The target was a STAS domain-containing protein from Micromonospora, and the sequence used here may represent just one domain of it. Its binding site was a largely helical surface, with a nonpolar middle bordered by polar and charged side chains.

Target sequence: MVEFSLTTRQGPVGPVIEVAGDLDMASAPQLRDRLLEVVEAGAGAVVVDLTQVGFVDSSGLGALVLAYKSLREREGWMGLAGVRQPVRKVFSITSVDRVIPLFETVREAEEASPAAVR

The starting design was a 67-residue minibinder: SSEEENLTPEERERHRLRAEFFIEEMAEVLGLPVEEVRRIYRKHSPRGEPDQLEGMKALVELWRARQ

The two are predicted to dock like this:
């Protein structure tokens, strides 16, 4: 069993939020708040690393969508990395993958982000 | 009958709370009244199944259309 955790580190294009464990009613507010914090701090591009996430329910999905909307209102960019089954199926069925771009790896997400130019 | 008839009261309440949480978050995302968003969610959910992927999809697709 993987305990829920969040780690923020700085990558070459902006913060990378590393998520581990389940995204459900107990944990989703923590992810939402962390994402909103980096947006408020002025991040222009955020990568959310979901490699260690084994489960997402409606609560987790809602937190991601709300954070993405907040970032887009500031003309920022968000990418999701390392989404595995069964979570990838949830994103596909709900069409979240048509709104928030998915990548196999953090590096691929960072390469796809808008260039970090002034 | 369906698997829904086998849910404990606690499981049914948990499902209801998860759906309501999502509905409230999507109401904020969409800028719409919670009651309207709840109606849309439930219209697209399979009968008798709370917290359904089809209702979630309906709200996400509505958001995409309004962008």
């Amino acid at each position: 069993m993987v305990e829920f955790s969040l780690t923020t580190r700085q990558g070459p294009v902006g913060p990378v939020i590393e998520v581990a464990g389940d995204l459900d009613m107990a944990s989703a507010p923590q992810l939402r708040d962390r994402l909103l914090e980096v947006v408020e701090a002025g991040a222009g591009a955020v990568v959310v690393d979901l490699t260690q996430v084994g489960f997402v329910d409606s609560s987790g999905l809602g937190a991601l969508v709300l954070a993405y909307k907040s970032l887009r209102e500031r003309e920022g960019w968000m990418g999701l990395a390392g989404v595995r089954q069964p979570v990838r199926k949830v994103f596909s069925i709900t069409s979240v993958d048509r709104v928030i771009p998915l990548f196999e790896t953090v590096r691929e997400a960072e390469e796809a982000s808008p260039a970090a130019v002034r | 009958s369906s698997e829904e008839e086998n849910l404990t009261p606690e499981e049914r309440e948990r499902h209801r709370l998860r759906a309501e949480f999502f509905i409230e978050e999507m109401a904020e995302v969409l800028g719409l009244p919670v009651e309207e968003v709840r109606r849309i969610y439930r219209k697209h959910s399979p009968r008798g199944e709370p917290d359904q992927l089809e209702g979630m999809k309906a709200l996400v697709e509505l958001w995409r259309a309004r962008q």

Every structure and every effect on binding described here was predicted by computation, not measured.

The binder met the target with its first and third helices. From the first, R18 formed a salt bridge with target D57, F22 lay against target S58, L61 and G62, and V29 reached target V65, L66 and K69. From the third, L53, M56, K57 and V60 covered the target's I93 to V96 stretch, while W63 and R64 sat near target V99. Each design below was made from, and compared with, the best one up to that point, called the parent.

The first design combined F22L and W63Y, and was predicted to impair binding severely. In the parent, F22 covered target S58, L61 and G62, and W63 rested among target V65, Y68, K69 and V99. The variant could not be placed reliably on the target. Both replacements shrank a large contact residue, and tyrosine also brought a hydroxyl to a mostly nonpolar patch, but their effects could not be separated.

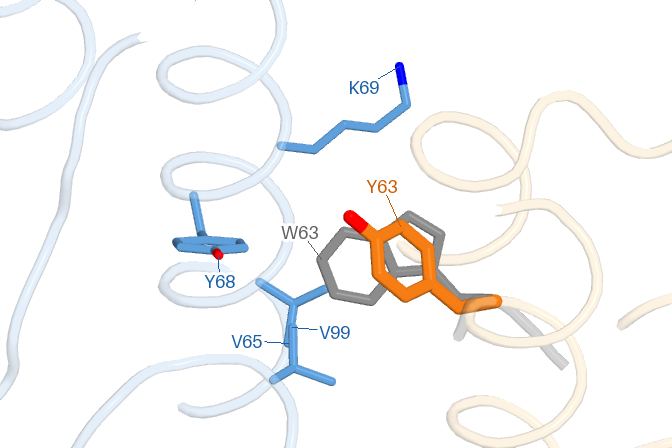
W63Y, with the variant laid onto the parent's pose, beside target V65, Y68, K69 and V99; old side chains are gray, new ones orange and target residues blue. In every panel, a dashed line is a polar contact in that particular model; the text follows the consensus of the predictions, so the two can differ.

With R64L, computed binding went up. The arginine, on the third helix, had touched target R98 and V99, which put its positive charge close to that of R98. Leucine kept both contacts without the charge, so relief of repulsion was the likely benefit. This design became the parent.

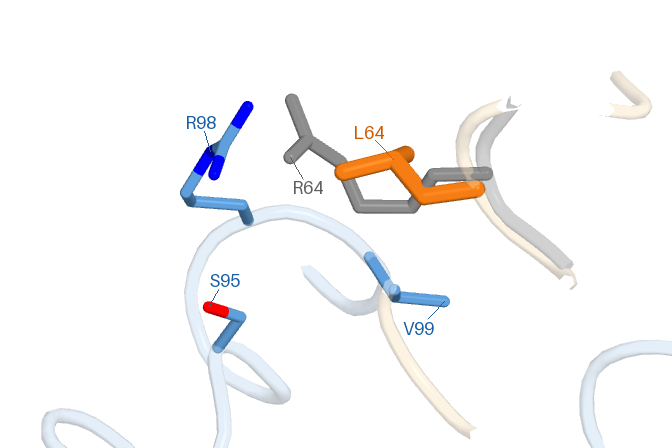
R64L with target S95, R98 and V99.

E61N, one turn earlier on that helix, was predicted to diminish binding. In the parent, the glutamate packed against and hydrogen-bonded to target S95, and formed a salt bridge with target R98. The shorter, neutral asparagine retained only the hydrogen bond. A new salt bridge between binder E25 and target R32 evidently did not compensate, suggesting that an acid was useful beside R98. The parent was kept.

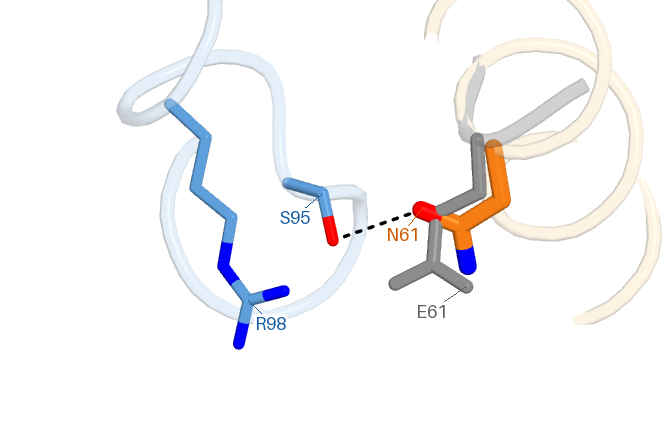
E61N with target S95 and R98.

Pairing V60Y with L64M sent computed binding down. Valine had sat against target S95 and V96, whereas tyrosine reached L61, V65, T94 and V96 and hydrogen-bonded to the backbone of G62. Methionine at 64 touched target S95 and V99 but no longer R98. Meanwhile binder F22, M56 and K57 lost their contacts with target G62, L61 and T94, respectively. The big ring may have gained its contacts by crowding its neighbors, although the methionine could also have contributed. Neither replacement was retained.

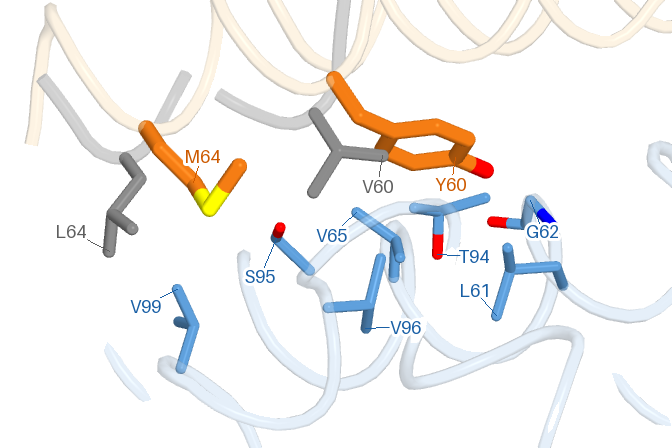
V60Y and L64M with target L61, G62, V65, T94, S95, V96 and V99.

E25F together with K57E was predicted to impair binding. Binder E25 had lain over target G62, while K57 had rested on target T94 and hydrogen-bonded to S95. The variant's position on the target was uncertain, leaving no new contacts to interpret. A rigid ring might have fitted poorly against the target helix, or the charge reversal might have disturbed the contact at S95. The parent stood.

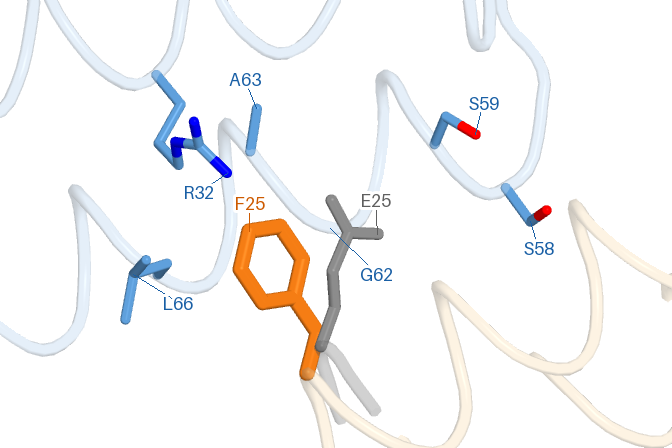
E25F with target R32, S58, S59, G62, A63 and L66.

For F22E with E28W, computed binding dropped sharply. Both positions were on the first helix, with F22 against target S58 and G62 and E28 against target L66. No dependable bound arrangement emerged. Burying a carboxylate where a phenyl ring had been would plausibly be costly, and both designs that had replaced F22 fared very badly. Each carried a second replacement, however, so the case for phenylalanine remained circumstantial.

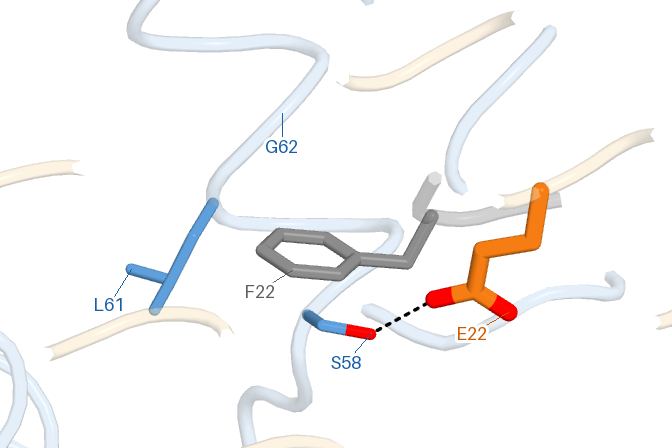
F22E with target S58, L61 and G62.

The combination of E25M and W63F was predicted to boost binding greatly. Methionine kept the glutamate's contact with target G62 and added S59. Phenylalanine touched the same target residues as tryptophan had, V65, Y68, K69 and V99, and binder V29 gained a backbone hydrogen bond to target K69. A flexible, uncharged chain probably suited the surface at G62, where glycine leaves the helix backbone exposed, and the smaller ring may have let the binder settle more closely. Neither could be credited alone, and both passed into the new parent.

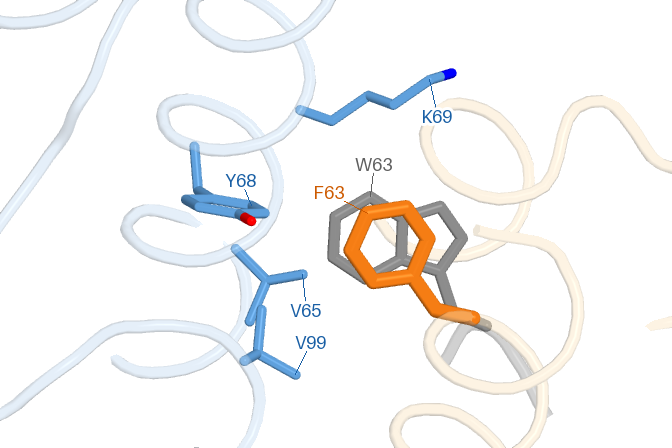
W63F with target V65, Y68, K69 and V99.

F21M with M26F left computed binding essentially unchanged. Methionine at 21 preserved the ring's contacts with target P29 and S59 and added the target's M25, which binder R14 now also touched. Position 26 met target V65 with either side chain. Binder K57 gained a hydrogen bond to target S95, but Q67 lost one to target R72, and the binder's M25 and E61 lost packing against target S59 and S95, respectively. Gains and losses appeared to balance, and the parent was not replaced.

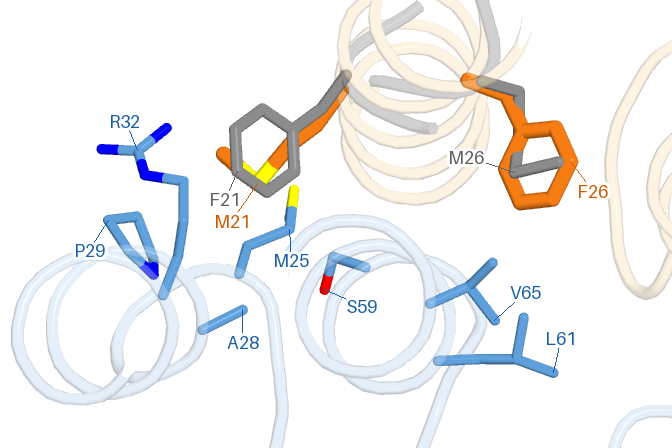
F21M and M26F with target M25, A28, P29, R32, S59, L61 and V65.

L64F was predicted to diminish binding. Like leucine, phenylalanine lay against target R98 and V99. The backbone hydrogen bond to target K69 moved from binder V29 to E28, and binder D51 came into contact with target D57. These shifts suggested that the bulkier ring nudged the binder out of its earlier seating, so being nonpolar was apparently not sufficient here. Leucine stayed.

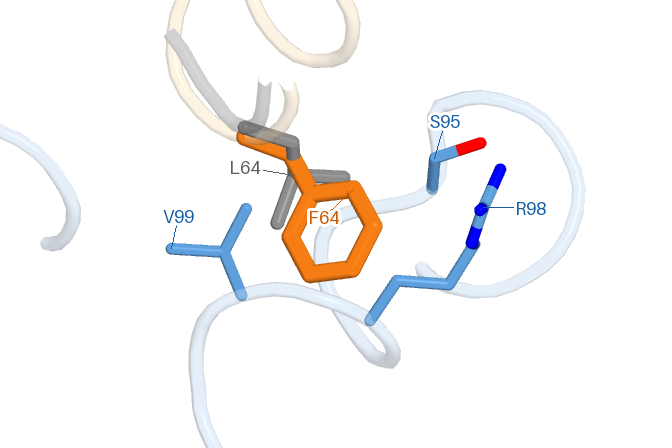
L64F with target S95, R98 and V99.

When L17I and R18L were made together on the first helix, computed binding fell steeply. Isoleucine made fuller contact with the target's M25, which L17 had only grazed. Leucine at 18 still touched that methionine and made a backbone hydrogen bond to target S58, but the arginine's packing and salt bridge with target D57 were gone. Binder F21 also came away from target P29. Leaving D57 without its charged partner was the most plausible cause, though it was not tested alone. Both replacements were dropped.

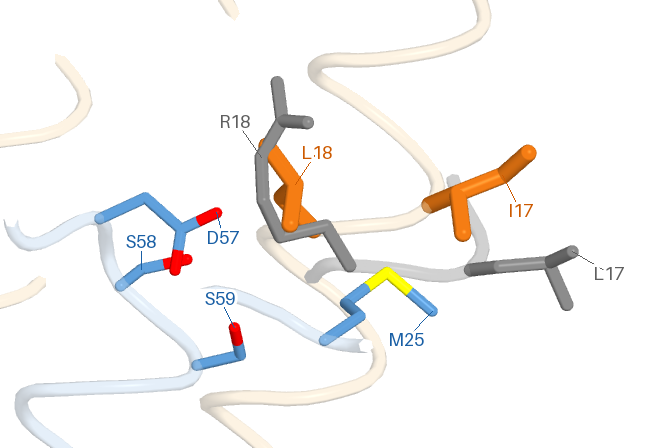
R18L and L17I with target M25, D57, S58 and S59.

L64I was predicted to improve binding, and it was carried forward. Isoleucine touched target R98 and V99 just as leucine had, so the contacts did not account for the gain. The two differ only in where they branch. Considered alongside arginine and phenylalanine, they suggested that this spot preferred a compact aliphatic group and was sensitive to its exact shape.

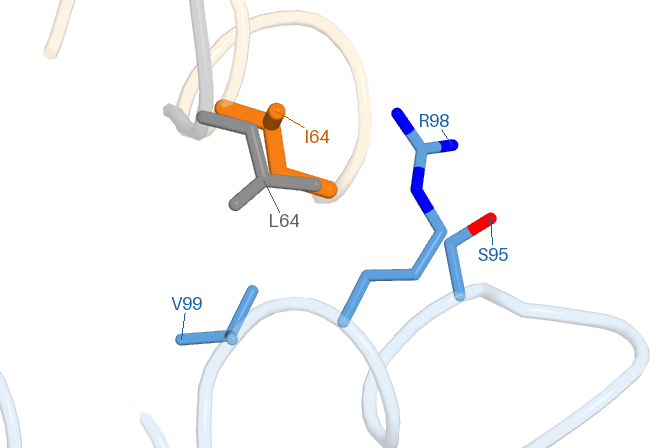
L64I with target S95, R98 and V99.

Q67F, at the binder's C-terminus, brought a large fall in computed binding. The glutamine had only brushed target Y68 and R72. Phenylalanine lay against target K69 and made a backbone hydrogen bond to R72, while on the first helix binder F21 lost contact with target R32. A nonpolar ring may have been ill suited to this positively charged edge, but the contacts gave no clear reason for so large an effect. Glutamine was retained.

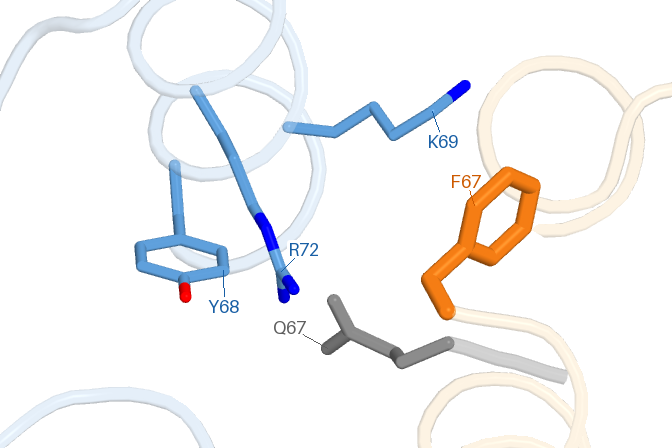
Q67F with target Y68, K69 and R72.

M56L combined with Q67R was predicted to impair binding strongly. Methionine had spanned target S58, L61 and T94. The shorter leucine no longer reached L61, and binder F22 lost that contact too. Arginine at 67 hydrogen-bonded to target Y68 and the backbone of R98, but placed its charge near target R72. Poorer coverage of L61, charge repulsion or both could have outweighed the new bonds, and the parent remained.

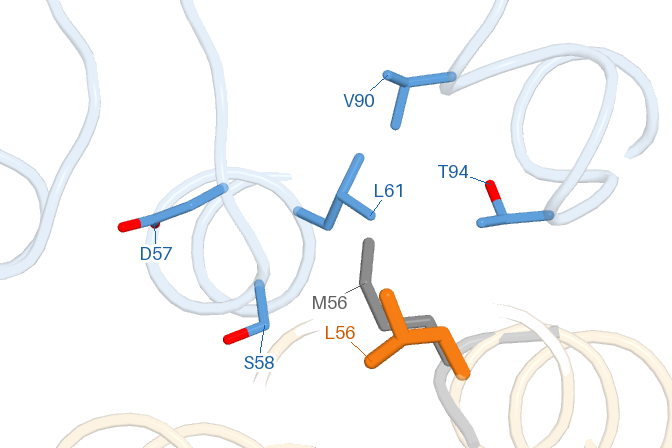
M56L with target D57, S58, L61, V90 and T94.

With V60G, computed binding went down markedly. The valine had rested on target S95 and V96, and without it the binder had no well-defined placement. Glycine probably left a gap at the interface and may also have loosened the third helix, since it favors helices poorly. This single replacement gave direct evidence that the valine mattered, and it was kept.

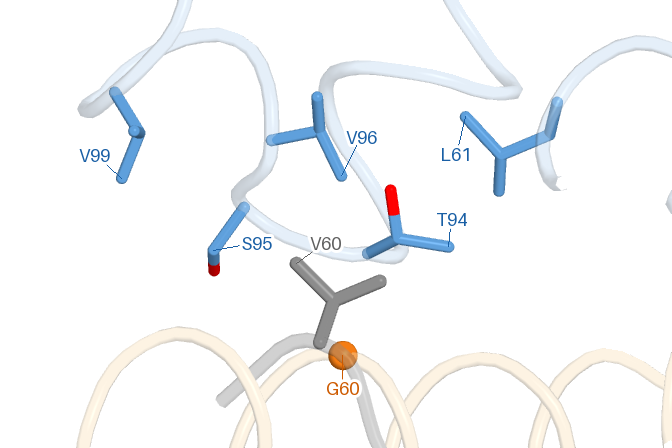
V60G with target L61, T94, S95, V96 and V99.

F21M on its own had no appreciable effect on computed binding. Phenylalanine had touched target M25, P29, R32 and S59. Methionine kept all of these except R32, and binder R14 gained contact with the target's M25. This patch seemed to accept either a ring or a flexible nonpolar chain. The parent did not change.

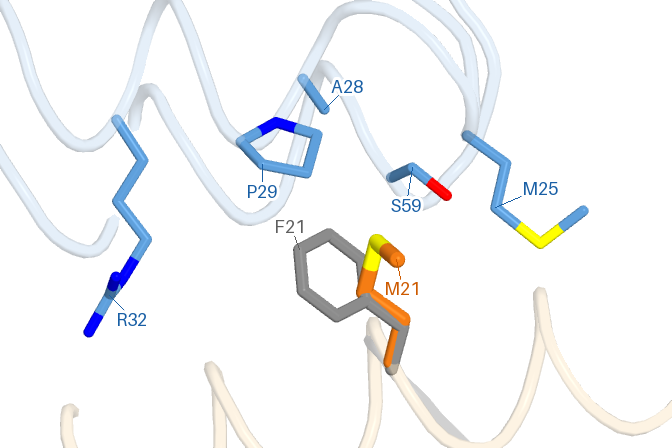
F21M with target M25, A28, P29, R32 and S59.

F21M accompanied by E49S was predicted to boost binding. Methionine now touched only target M25 and P29. Position 49, in a binder loop, had no lasting target contact as either glutamate or serine, although nearby Q52 gained packing against target S58. Because F21M alone had been neutral in the same parent, the gain pointed to E49S, by itself or in concert with the methionine. The serine may have acted indirectly, through the loop's shape or charge. This design became the parent.

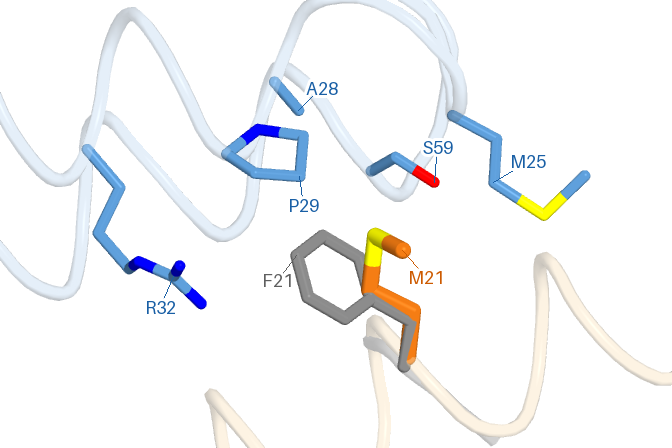
F21M with target M25, A28, P29, R32 and S59.

R18H with L53S drove computed binding far down. Histidine hydrogen-bonded to target D57, touched target M25 and made a backbone hydrogen bond to S58, but it did not reproduce the arginine's salt bridge. Serine still met target I93, with much less nonpolar surface than leucine. Binder M21 gained target S59, while the binder's M25 lost target L66, and the hydrogen bonds from V29 to target K69 and from Q52 to target S58 disappeared. As with R18L, losing the salt bridge coincided with a large predicted penalty, though again a second replacement could have shared the blame. Neither was adopted.

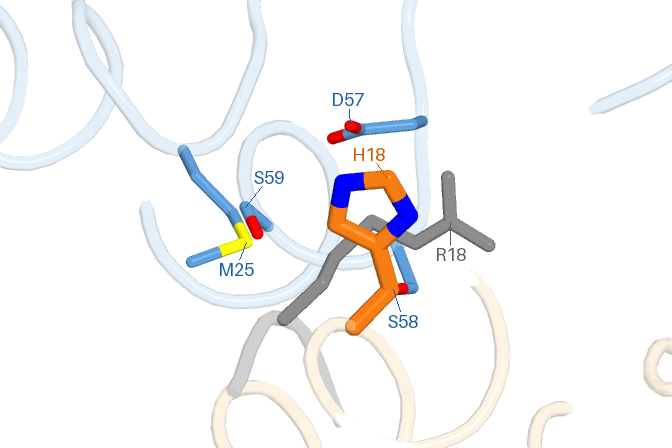
R18H with target M25, D57, S58 and S59.

The best design overall was the one that added F21M and E49S. It differed from the start by F21M, E25M, E49S, W63F and R64I, had a confidently modelled interface, and was predicted to bind far better than the starting design.

Final sequence: SSEEENLTPEERERHRLRAEMFIEMMAEVLGLPVEEVRRIYRKHSPRGSPDQLEGMKALVELFIARQ

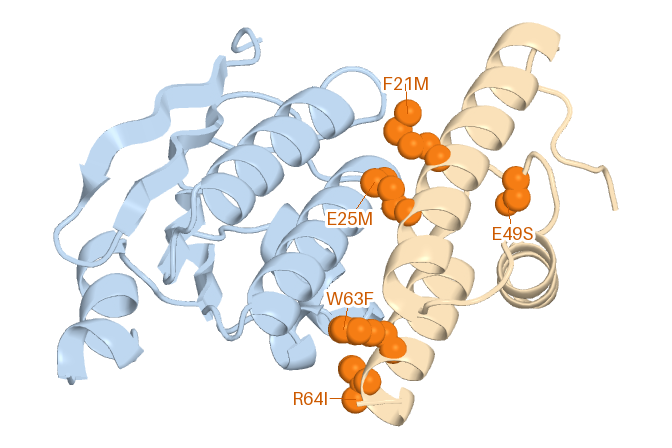
The final complex, with the target pale blue, the binder pale orange and the side chains that differ from the start shown as orange spheres.

Taken together, the predictions favored close nonpolar coverage of the target helix running from S58 to K69. Binder F22 and M56 covered target L61, M25 lay across target S59, G62, A63 and L66, and V29 and F63 met target V65 and K69. Along the neighboring stretch, L53 sat on target I93, V60 on target S95 and V96, and I64 on target R98 and V99. Medium-sized aliphatic side chains did best at 60 and 64, whereas position 21 accepted phenylalanine or methionine. At the edges, the predictions favored opposite charges, with arginine at 18 for target D57 and glutamate at 61 near target S95 and R98. They also favored serine in the loop at 49, at least alongside M21.

The clearest things to avoid, each shown by a single replacement, were glycine at 60, asparagine at 61, arginine or phenylalanine at 64, and phenylalanine at 67. Paired replacements argued less firmly against giving up R18, F22, L53 or M56, and against a large ring at 25 or 60 or arginine at 67. Extra contacts did not by themselves raise computed binding, and the favored side chains tended to be those that fitted without displacing their neighbors.